Side-chain swaps in an antibody Fv against a bacterial helix-turn-helix protein

The target, a bacterial HTH cro/C1-type domain-containing protein: MNKNMRQLRLDRGHTQQSLAEKVGVAKPTIHLIEVGKYNPSLKVMKKICNELNATLEHLFGDESYIED

The starting Fv: VH: EVQLVESGGGLVQPGGSLRLSCAASGFSVRSDSMHWVRQAPGKGLEWVAYIWVYFGITDYADSVKGRFTISADTSKNTAYLQMNSLRAEDTAVYYCARKDYGYENDEDILTFYWGQGTLVTVSS VL: DIQMTQSPSSLSASVGDRVTITCRASQDVNSFLAWYQQKPGKAPKLLIYSASSLQSGVPSRFSGSGSGTDFTLTISSLQPEDFATYYCQQLKKTPYTFGQGTKVEIK

The predicted pose of the binder on its target:
Amino acid sequence: MNKNMRQLRLDRGHTQQSLAEKVGVAKPTIHLIEVGKYNPSLKVMKKICNELNATLEHLFGDESYIED
Amino acid sequence: EVQLVESGGGLVQPGGSLRLSCAASGFSVRSDSMHWVRQAPGKGLEWVAYIWVYFGITDYADSVKGRFTISADTSKNTAYLQMNSLRAEDTAVYYCARKDYGYENDEDILTFYWGQGTLVTVSS
Amino acid sequence: DIQMTQSPSSLSASVGDRVTITCRASQDVNSFLAWYQQKPGKAPKLLIYSASSLQSGVPSRFSGSGSGTDFTLTISSLQPEDFATYYCQQLKKTPYTFGQGTKVEIK
Repeated sequence: MNKNMRQLRLDRGHTQQSLAEKVGVAKPTIHLIEVGKYNPSLKVMKKICNELNATLEHLFGDESYIED
Repeated sequence: EVQLVESGGGLVQPGGSLRLSCAASGFSVRSDSMHWVRQAPGKGLEWVAYIWVYFGITDYADSVKGRFTISADTSKNTAYLQMNSLRAEDTAVYYCARKDYGYENDEDILTFYWGQGTLVTVSS
Repeated sequence: DIQMTQSPSSLSASVGDRVTITCRASQDVNSFLAWYQQKPGKAPKLLIYSASSLQSGVPSRFSGSGSGTDFTLTISSLQPEDFATYYCQQLKKTPYTFGQGTKVEIK
């Protein structure tokens, strides 16, 4: 699970739906990214980072994922 | 078990300074955002500040900007609120809080977990 | 900043009454709204998260509804332990503002 992406999305006031709309993906895509079931393209990662005002390392680096 | 223990409250003169501490256990203050919320006697709740060490984020209510500084010591798992240039209107119970995040049954969970509070009295 | 306005500021009610408290946000907060109960000398206690979800251990007589800007806390049958002050809080963006509170008193 990508804990840090989920937490920052919520801190920025986004639902999965509203973030999906801003990034140009379907809501299920945001969900799958957050639960660790889908690896987004670098282009999608950059859009998420830009919308949430964070670095690639903060959102998609090793510390962002919780091992399950 | 998550626990938050505030300390450092007391009586201070106007213009004085005080540092509050919030010792946390059961989670990392580096990973989760830590907040201060205050309540003046007989009044409502006012959010004061937060720190999120992992992301390097701090923010403050306008009423305390420039006078209060929030910080954390991750080695002690403790958040701090340095209060300078204190005024009578800063008299309140100060609560430390952890912003709790989760996801359950297709729904985001977003709440505060609260400490017990520490009283700050600013008077001559 | 997002302003949160509660109504009423206080009310008097009897045990068994249905109580309704409203909270209005000055901007869309989606469902990022919590309801708290507070008794004197205690920290606020969470009742409702995400506008309508009941916190674990909270009696089912409490319910929340609404999204966007208009929110309601309902107590279906008031009990003696429910006499307290109630607050809404928006959690969409900082500052995470509270309503001014609603004091529920014994009639």

The site covered the target's first helix, including Arg9, Leu10 and Asp11, the following loop, and helical residues such as Lys27, His58 and Leu59. Structures were modelled and effects on binding were computed, not measured. Below, antibody residues are labelled VH or VL and numbered sequentially along each chain; unlabelled residues are the target's.

1. Histidine in place of VH Tyr101, glutamate in place of VH Asp108 and tyrosine in place of VL Lys92 were together predicted to be severely damaging. VH Tyr101 had rested against Gln7 and Leu10, VH Asp108 had formed a salt bridge with Arg9, and VL Lys92 had touched Gly13. No reliable binding arrangement emerged, so no single swap could be blamed.

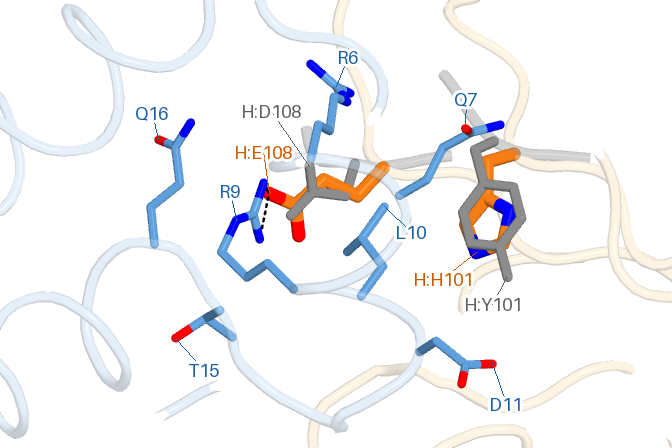
Glutamate at VH 108 and histidine at VH 101 near Gln7, Arg9 and Leu10, with old side chains gray, new ones orange and target residues blue. In every panel, a dashed line is a polar contact in that particular model; the text follows the consensus of the predictions, so the two can differ.

2. The next variant had lysine in place of VH Tyr50, arginine in place of VH Ile109, phenylalanine in place of VH Leu110 and histidine in place of VL Phe32. The prediction was severe damage, with no dependable placement on the target. VH Tyr50 had hydrogen-bonded to Asp11, while VH Leu110 and VL Phe32 had flanked Leu10. Altering the size and polarity of these partners may have spoiled the fit.

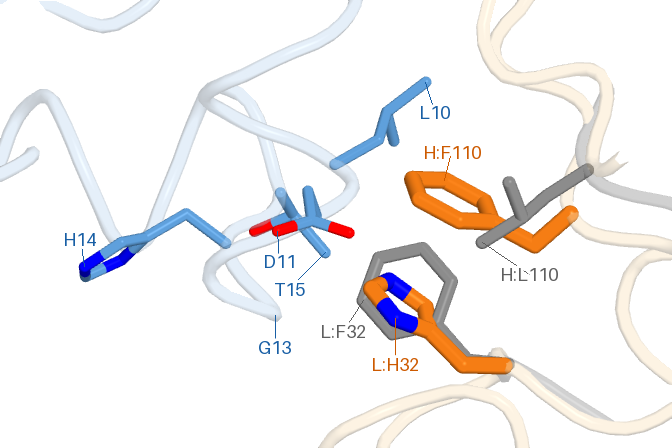
Histidine at VL 32 and phenylalanine at VH 110, overlaid on the earlier pose near Leu10 and Gly13 to Thr15.

3. Serine in place of VH Asp32, asparagine in place of VH Trp52 and aspartate in place of VH Glu107 were predicted to be advantageous, and this variant became the current lead. It gave up a salt bridge to Lys3 and the tryptophan's packing against Gln7, Leu8 and Asp11. However, VH Asp107, unlike its predecessor, engaged the target, hydrogen-bonding to His31 and, through its backbone, to Arg6 and Arg9. A better-seated CDR-H3 may have outweighed the losses.

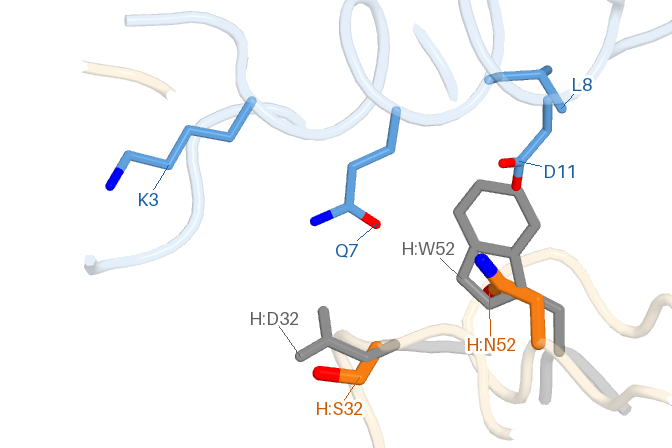
Asparagine at VH 52 and serine at VH 32 with Lys3, Gln7, Leu8 and Asp11.

4. Glutamate in place of VH Arg30, lysine in place of VH Ser33 and arginine in place of VH Tyr54 were predicted to be highly damaging. The complex could no longer be modelled with confidence. The charge reversal at VH 30 set an acid where arginine had paired with Glu63, and lysine may have been too long for the serine's spot beside Asp11. The tyrosine that lay against Asn4 and His58 was also gone.

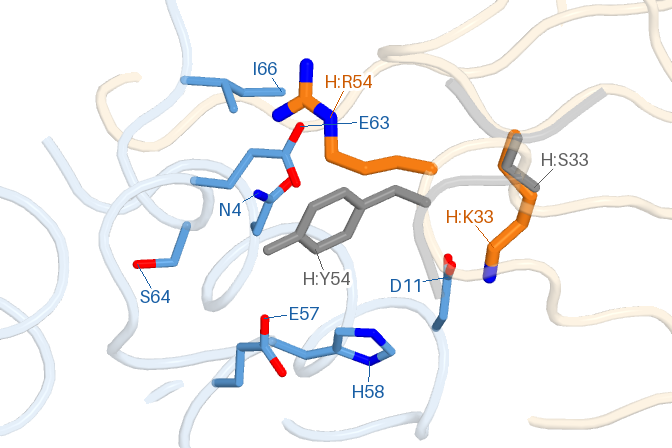
Arginine at VH 54 and lysine at VH 33, overlaid on the earlier pose near Asn4, Asp11, His58 and Glu63.

5. With lysine in place of VL Ser31, the prediction was advantageous, and the swap joined the current lead. Neither residue made lasting contact with the target. Elsewhere, VH Phe55 reached Ala54 and VH Asn105 gained a backbone hydrogen bond to Arg6, while VH Asp108 lost its salt bridge to Arg9. These shifts did not clearly explain the gain.

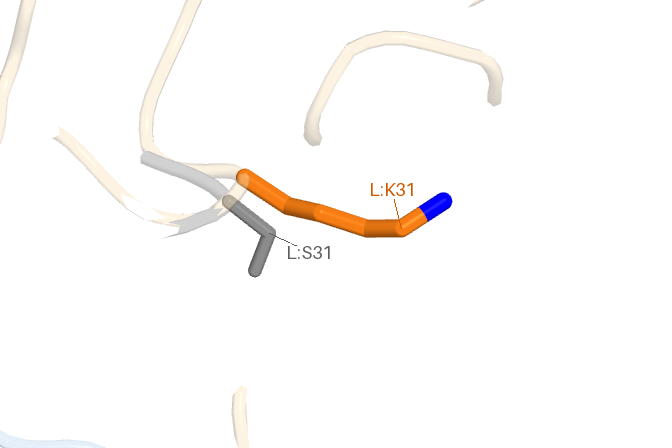
Lysine at VL 31, with no target residue near enough to draw.

6. Glutamate in place of VH Gly102 was predicted to be damaging. The glycine backbone had hydrogen-bonded to Arg6, whereas glutamate found no partner, and the bond from VH Asn105 to Arg6 also disappeared. Glycine permits backbone angles that other residues resist, which this loop may have needed.

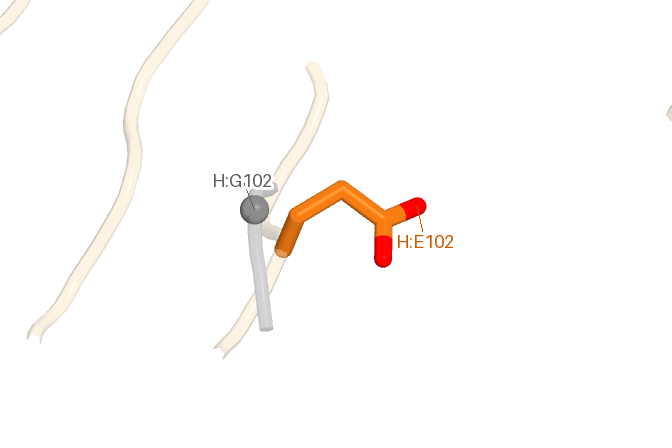
Glutamate at VH 102, with no target residue in drawing range.

7. Isoleucine in place of VH Val29, valine in place of VH Tyr54, glutamate in place of VH Asp106 and leucine in place of VH Phe112 were jointly predicted to be advantageous, giving a new current lead. VH Glu106 kept the aspartate's contacts with Arg9, Gln16 and Lys27 but let go of Arg6 and His31. Valine only grazed the surface the tyrosine had covered, and VH 29 and VH 112 stayed off the target. Meanwhile, VH Asn52 gained a hydrogen bond to Asp11 and VH Tyr50 regained its packing there. A closer fit around Asp11 may have helped, though no swap was isolated.

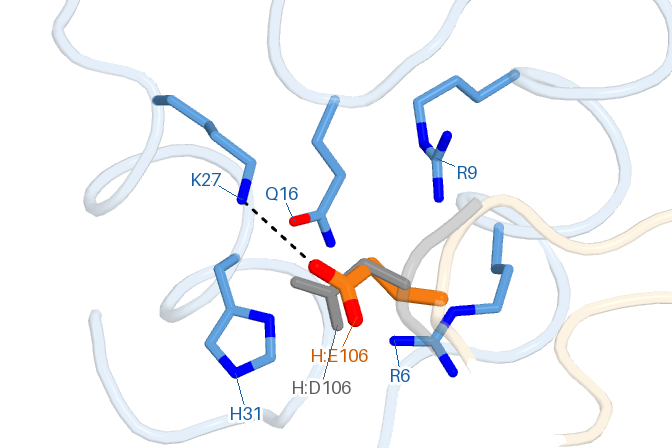
Glutamate at VH 106 with Arg6, Arg9, Gln16, Lys27 and His31.

8. Arginine in place of VL Tyr96 was predicted to be severely damaging. The tyrosine had only brushed Asp11. Arginine might seem a natural partner for that acid, but it hydrogen-bonded to the backbone instead, and the Fv shifted on the target. VH Lys99 already paired with Asp11, so another long, positive side chain may have been hard to accommodate.

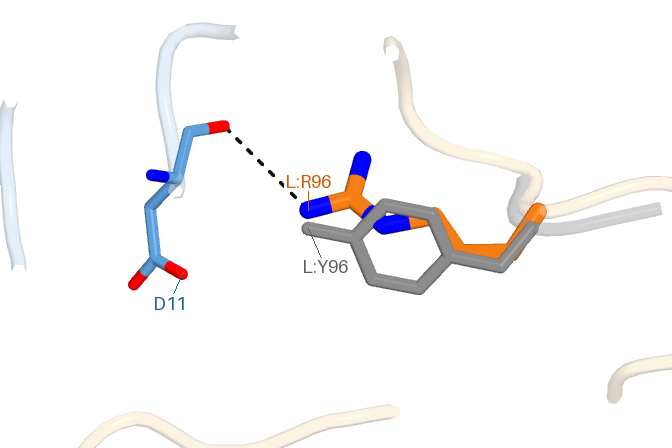
Arginine at VL 96 beside Asp11.

9. For tyrosine in place of VH Ile57, the predicted effect was damaging. Isoleucine had lightly touched Leu8 and Arg12, and the larger ring packed more firmly against Leu8. The contacts left the decline unexplained, a reminder that added packing need not improve a design.

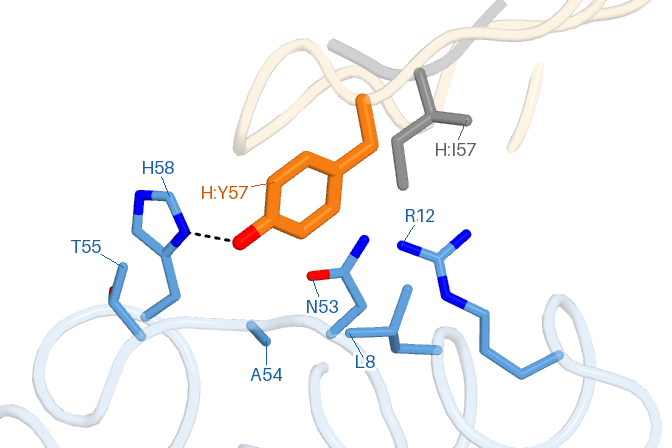
Tyrosine at VH 57 near Leu8, Arg12 and His58.

10. Aspartate in place of VH Glu106, glutamate in place of VH Asp107 and asparagine in place of VL Ser53 were predicted to be damaging. In the current lead, VH Asp107 formed a salt bridge with Arg9 and touched Thr15 and Gln16. Its replacement paired with Lys27 instead, while VH 106 merely skimmed Arg6; VL 53 remained out of contact. Aspartate had served at VH 106 before, so the combination was the likelier problem: the charges were unchanged, but their reach differed.

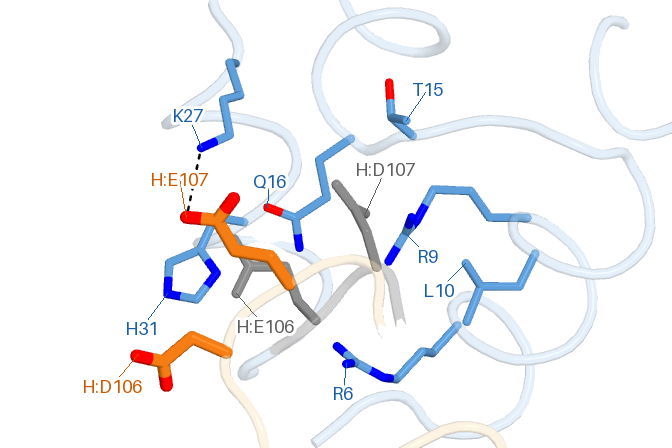
Glutamate at VH 107 and aspartate at VH 106 with Arg6, Arg9, Gln16 and Lys27.

11. Leucine in place of VH Val53 was predicted to be damaging. Neither side chain settled against the target. CDR-H3 gained backbone hydrogen bonds to Arg6, but VH Tyr50 and VH Tyr101 stopped packing against Asp11, suggesting an indirect disturbance around that residue.

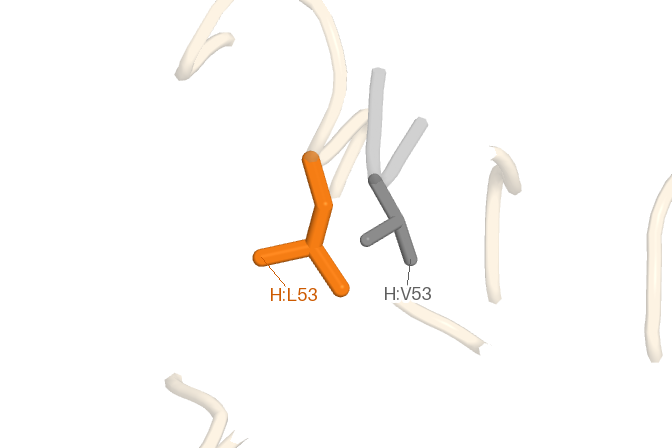
Leucine at VH 53, with no target residue close enough to show.

12. Isoleucine in place of VH Lys99 was predicted to be very damaging. The salt bridge to Asp11 vanished, isoleucine made no contact of its own, and VH Ile109 came away from Leu10. A hydrocarbon side chain cannot balance a carboxylate, so this lone swap pointed to the charge pair as an anchor.

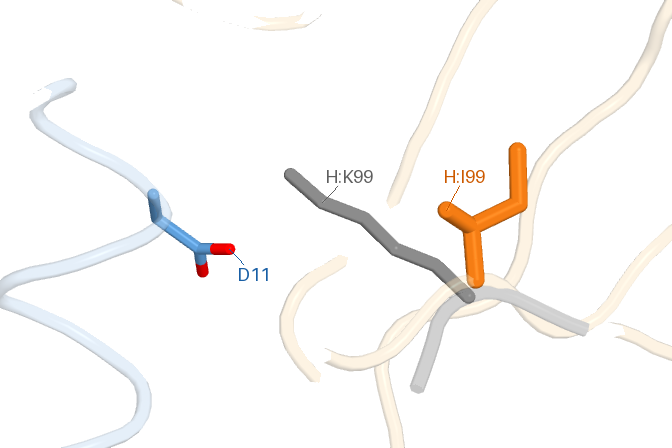
Isoleucine at VH 99 with Asp11.

13. Tryptophan in place of VH Ser33, leucine in place of VH Phe55, tyrosine in place of VH Gly102 and glutamine in place of VH Glu106 drew a prediction of severe damage. No convincing complex was obtained. Large rings replaced small residues close to the first helix, the phenylalanine covering Asn4, Leu8, His58 and Leu59 was removed, and the charge facing Lys27 was neutralized. Any of these could have contributed.

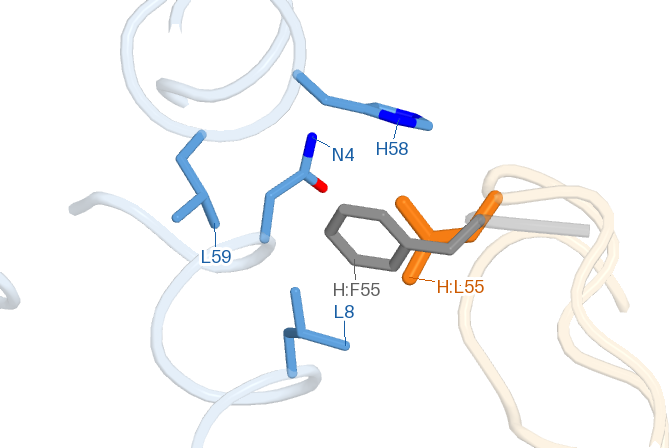
Leucine at VH 55, overlaid on the earlier pose with Asn4, Leu8, His58 and Leu59.

14. This variant carried serine in place of VH Asp107, leucine in place of VH Ile109, histidine in place of VL Phe32 and serine in place of VL Tyr96. It was predicted to be highly damaging. The Fv moved, and none of the new residues held the target. Salt bridges to Arg9 and Lys27 were lost, along with packing on Leu10 and the loop from Gly13 to Thr15. Histidine, more polar than phenylalanine, may have suited that surface poorly, but it was never tested alone.

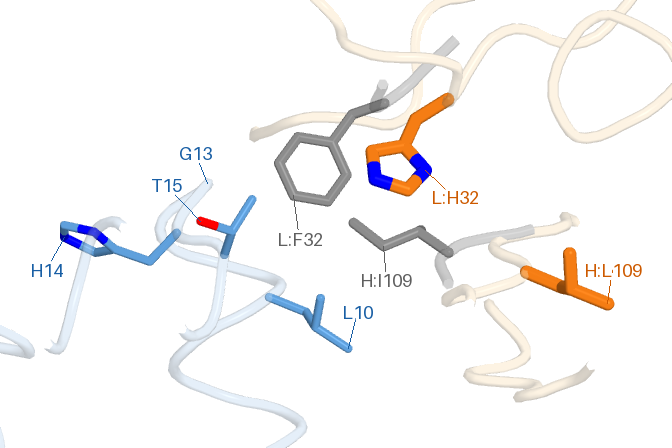
Histidine at VL 32 and leucine at VH 109 with Leu10, Gly13, His14 and Thr15.

15. Aspartate in place of VH Ser33 was predicted to be severely damaging, leaving no trustworthy pose. Serine had sat lightly against Gln7 and Asp11, where a new carboxylate would probably be repelled. Variants with lysine or tryptophan here had also lost their pose, albeit with other swaps, consistent with a need for a small, neutral residue.

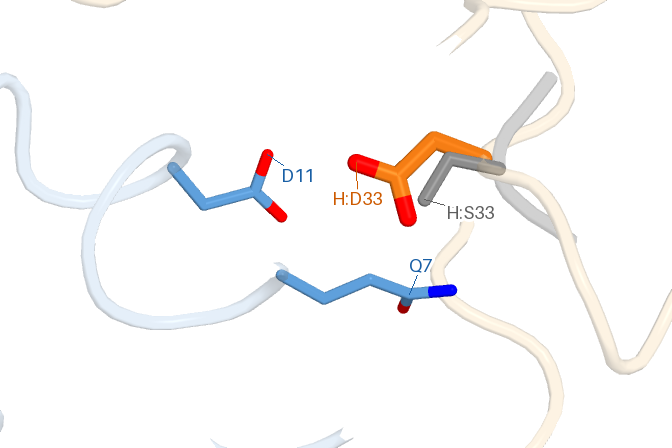
Aspartate at VH 33, overlaid on the earlier pose near Gln7 and Asp11.

The best design overall was variant 7, which also carried the swaps of variants 3 and 5. Its interface was modelled confidently, and it was predicted to bind far better than the start.

Its sequence: VH: EVQLVESGGGLVQPGGSLRLSCAASGFSIRSSSMHWVRQAPGKGLEWVAYINVVFGITDYADSVKGRFTISADTSKNTAYLQMNSLRAEDTAVYYCARKDYGYENEDDILTLYWGQGTLVTVSS VL: DIQMTQSPSSLSASVGDRVTITCRASQDVNKFLAWYQQKPGKAPKLLIYSASSLQSGVPSRFSGSGSGTDFTLTISSLQPEDFATYYCQQLKKTPYTFGQGTKVEIK

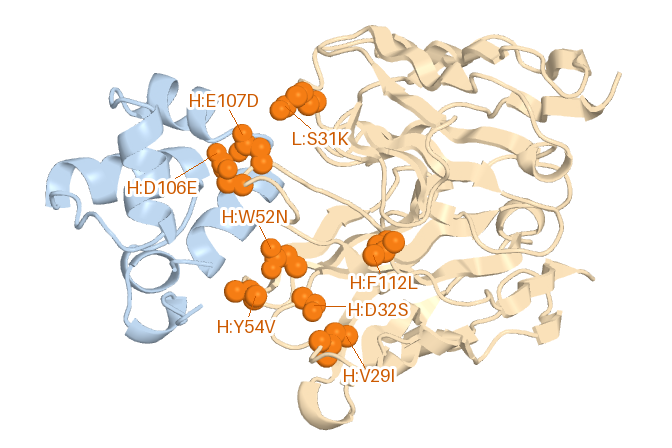
The final complex, with the target pale blue, the Fv pale orange and side chains that differ from the start as orange spheres.

For this target, the predictions favored a positive charge at VH 99 facing Asp11, supported by hydrogen bonds from VH Tyr50, VH Asn52 and VH Tyr101. They favored acids in CDR-H3, with VH Glu106 reaching Lys27 and VH Asp107 meeting Arg9. Nonpolar contact came from VH Tyr101, VH Ile109 and VL Phe32 around Leu10, and from VH Phe55 against Leu8, His58 and Leu59, although these were only varied alongside other swaps. Large rings were dispensable at VH 52 and VH 54 in the combinations tried. The predictions argued for a small, neutral residue at VH 33 and glycine at VH 102, and against enlarging VH 53 or VH 57, exchanging the two CDR-H3 acids, or crowding Asp11 with extra charge of either sign.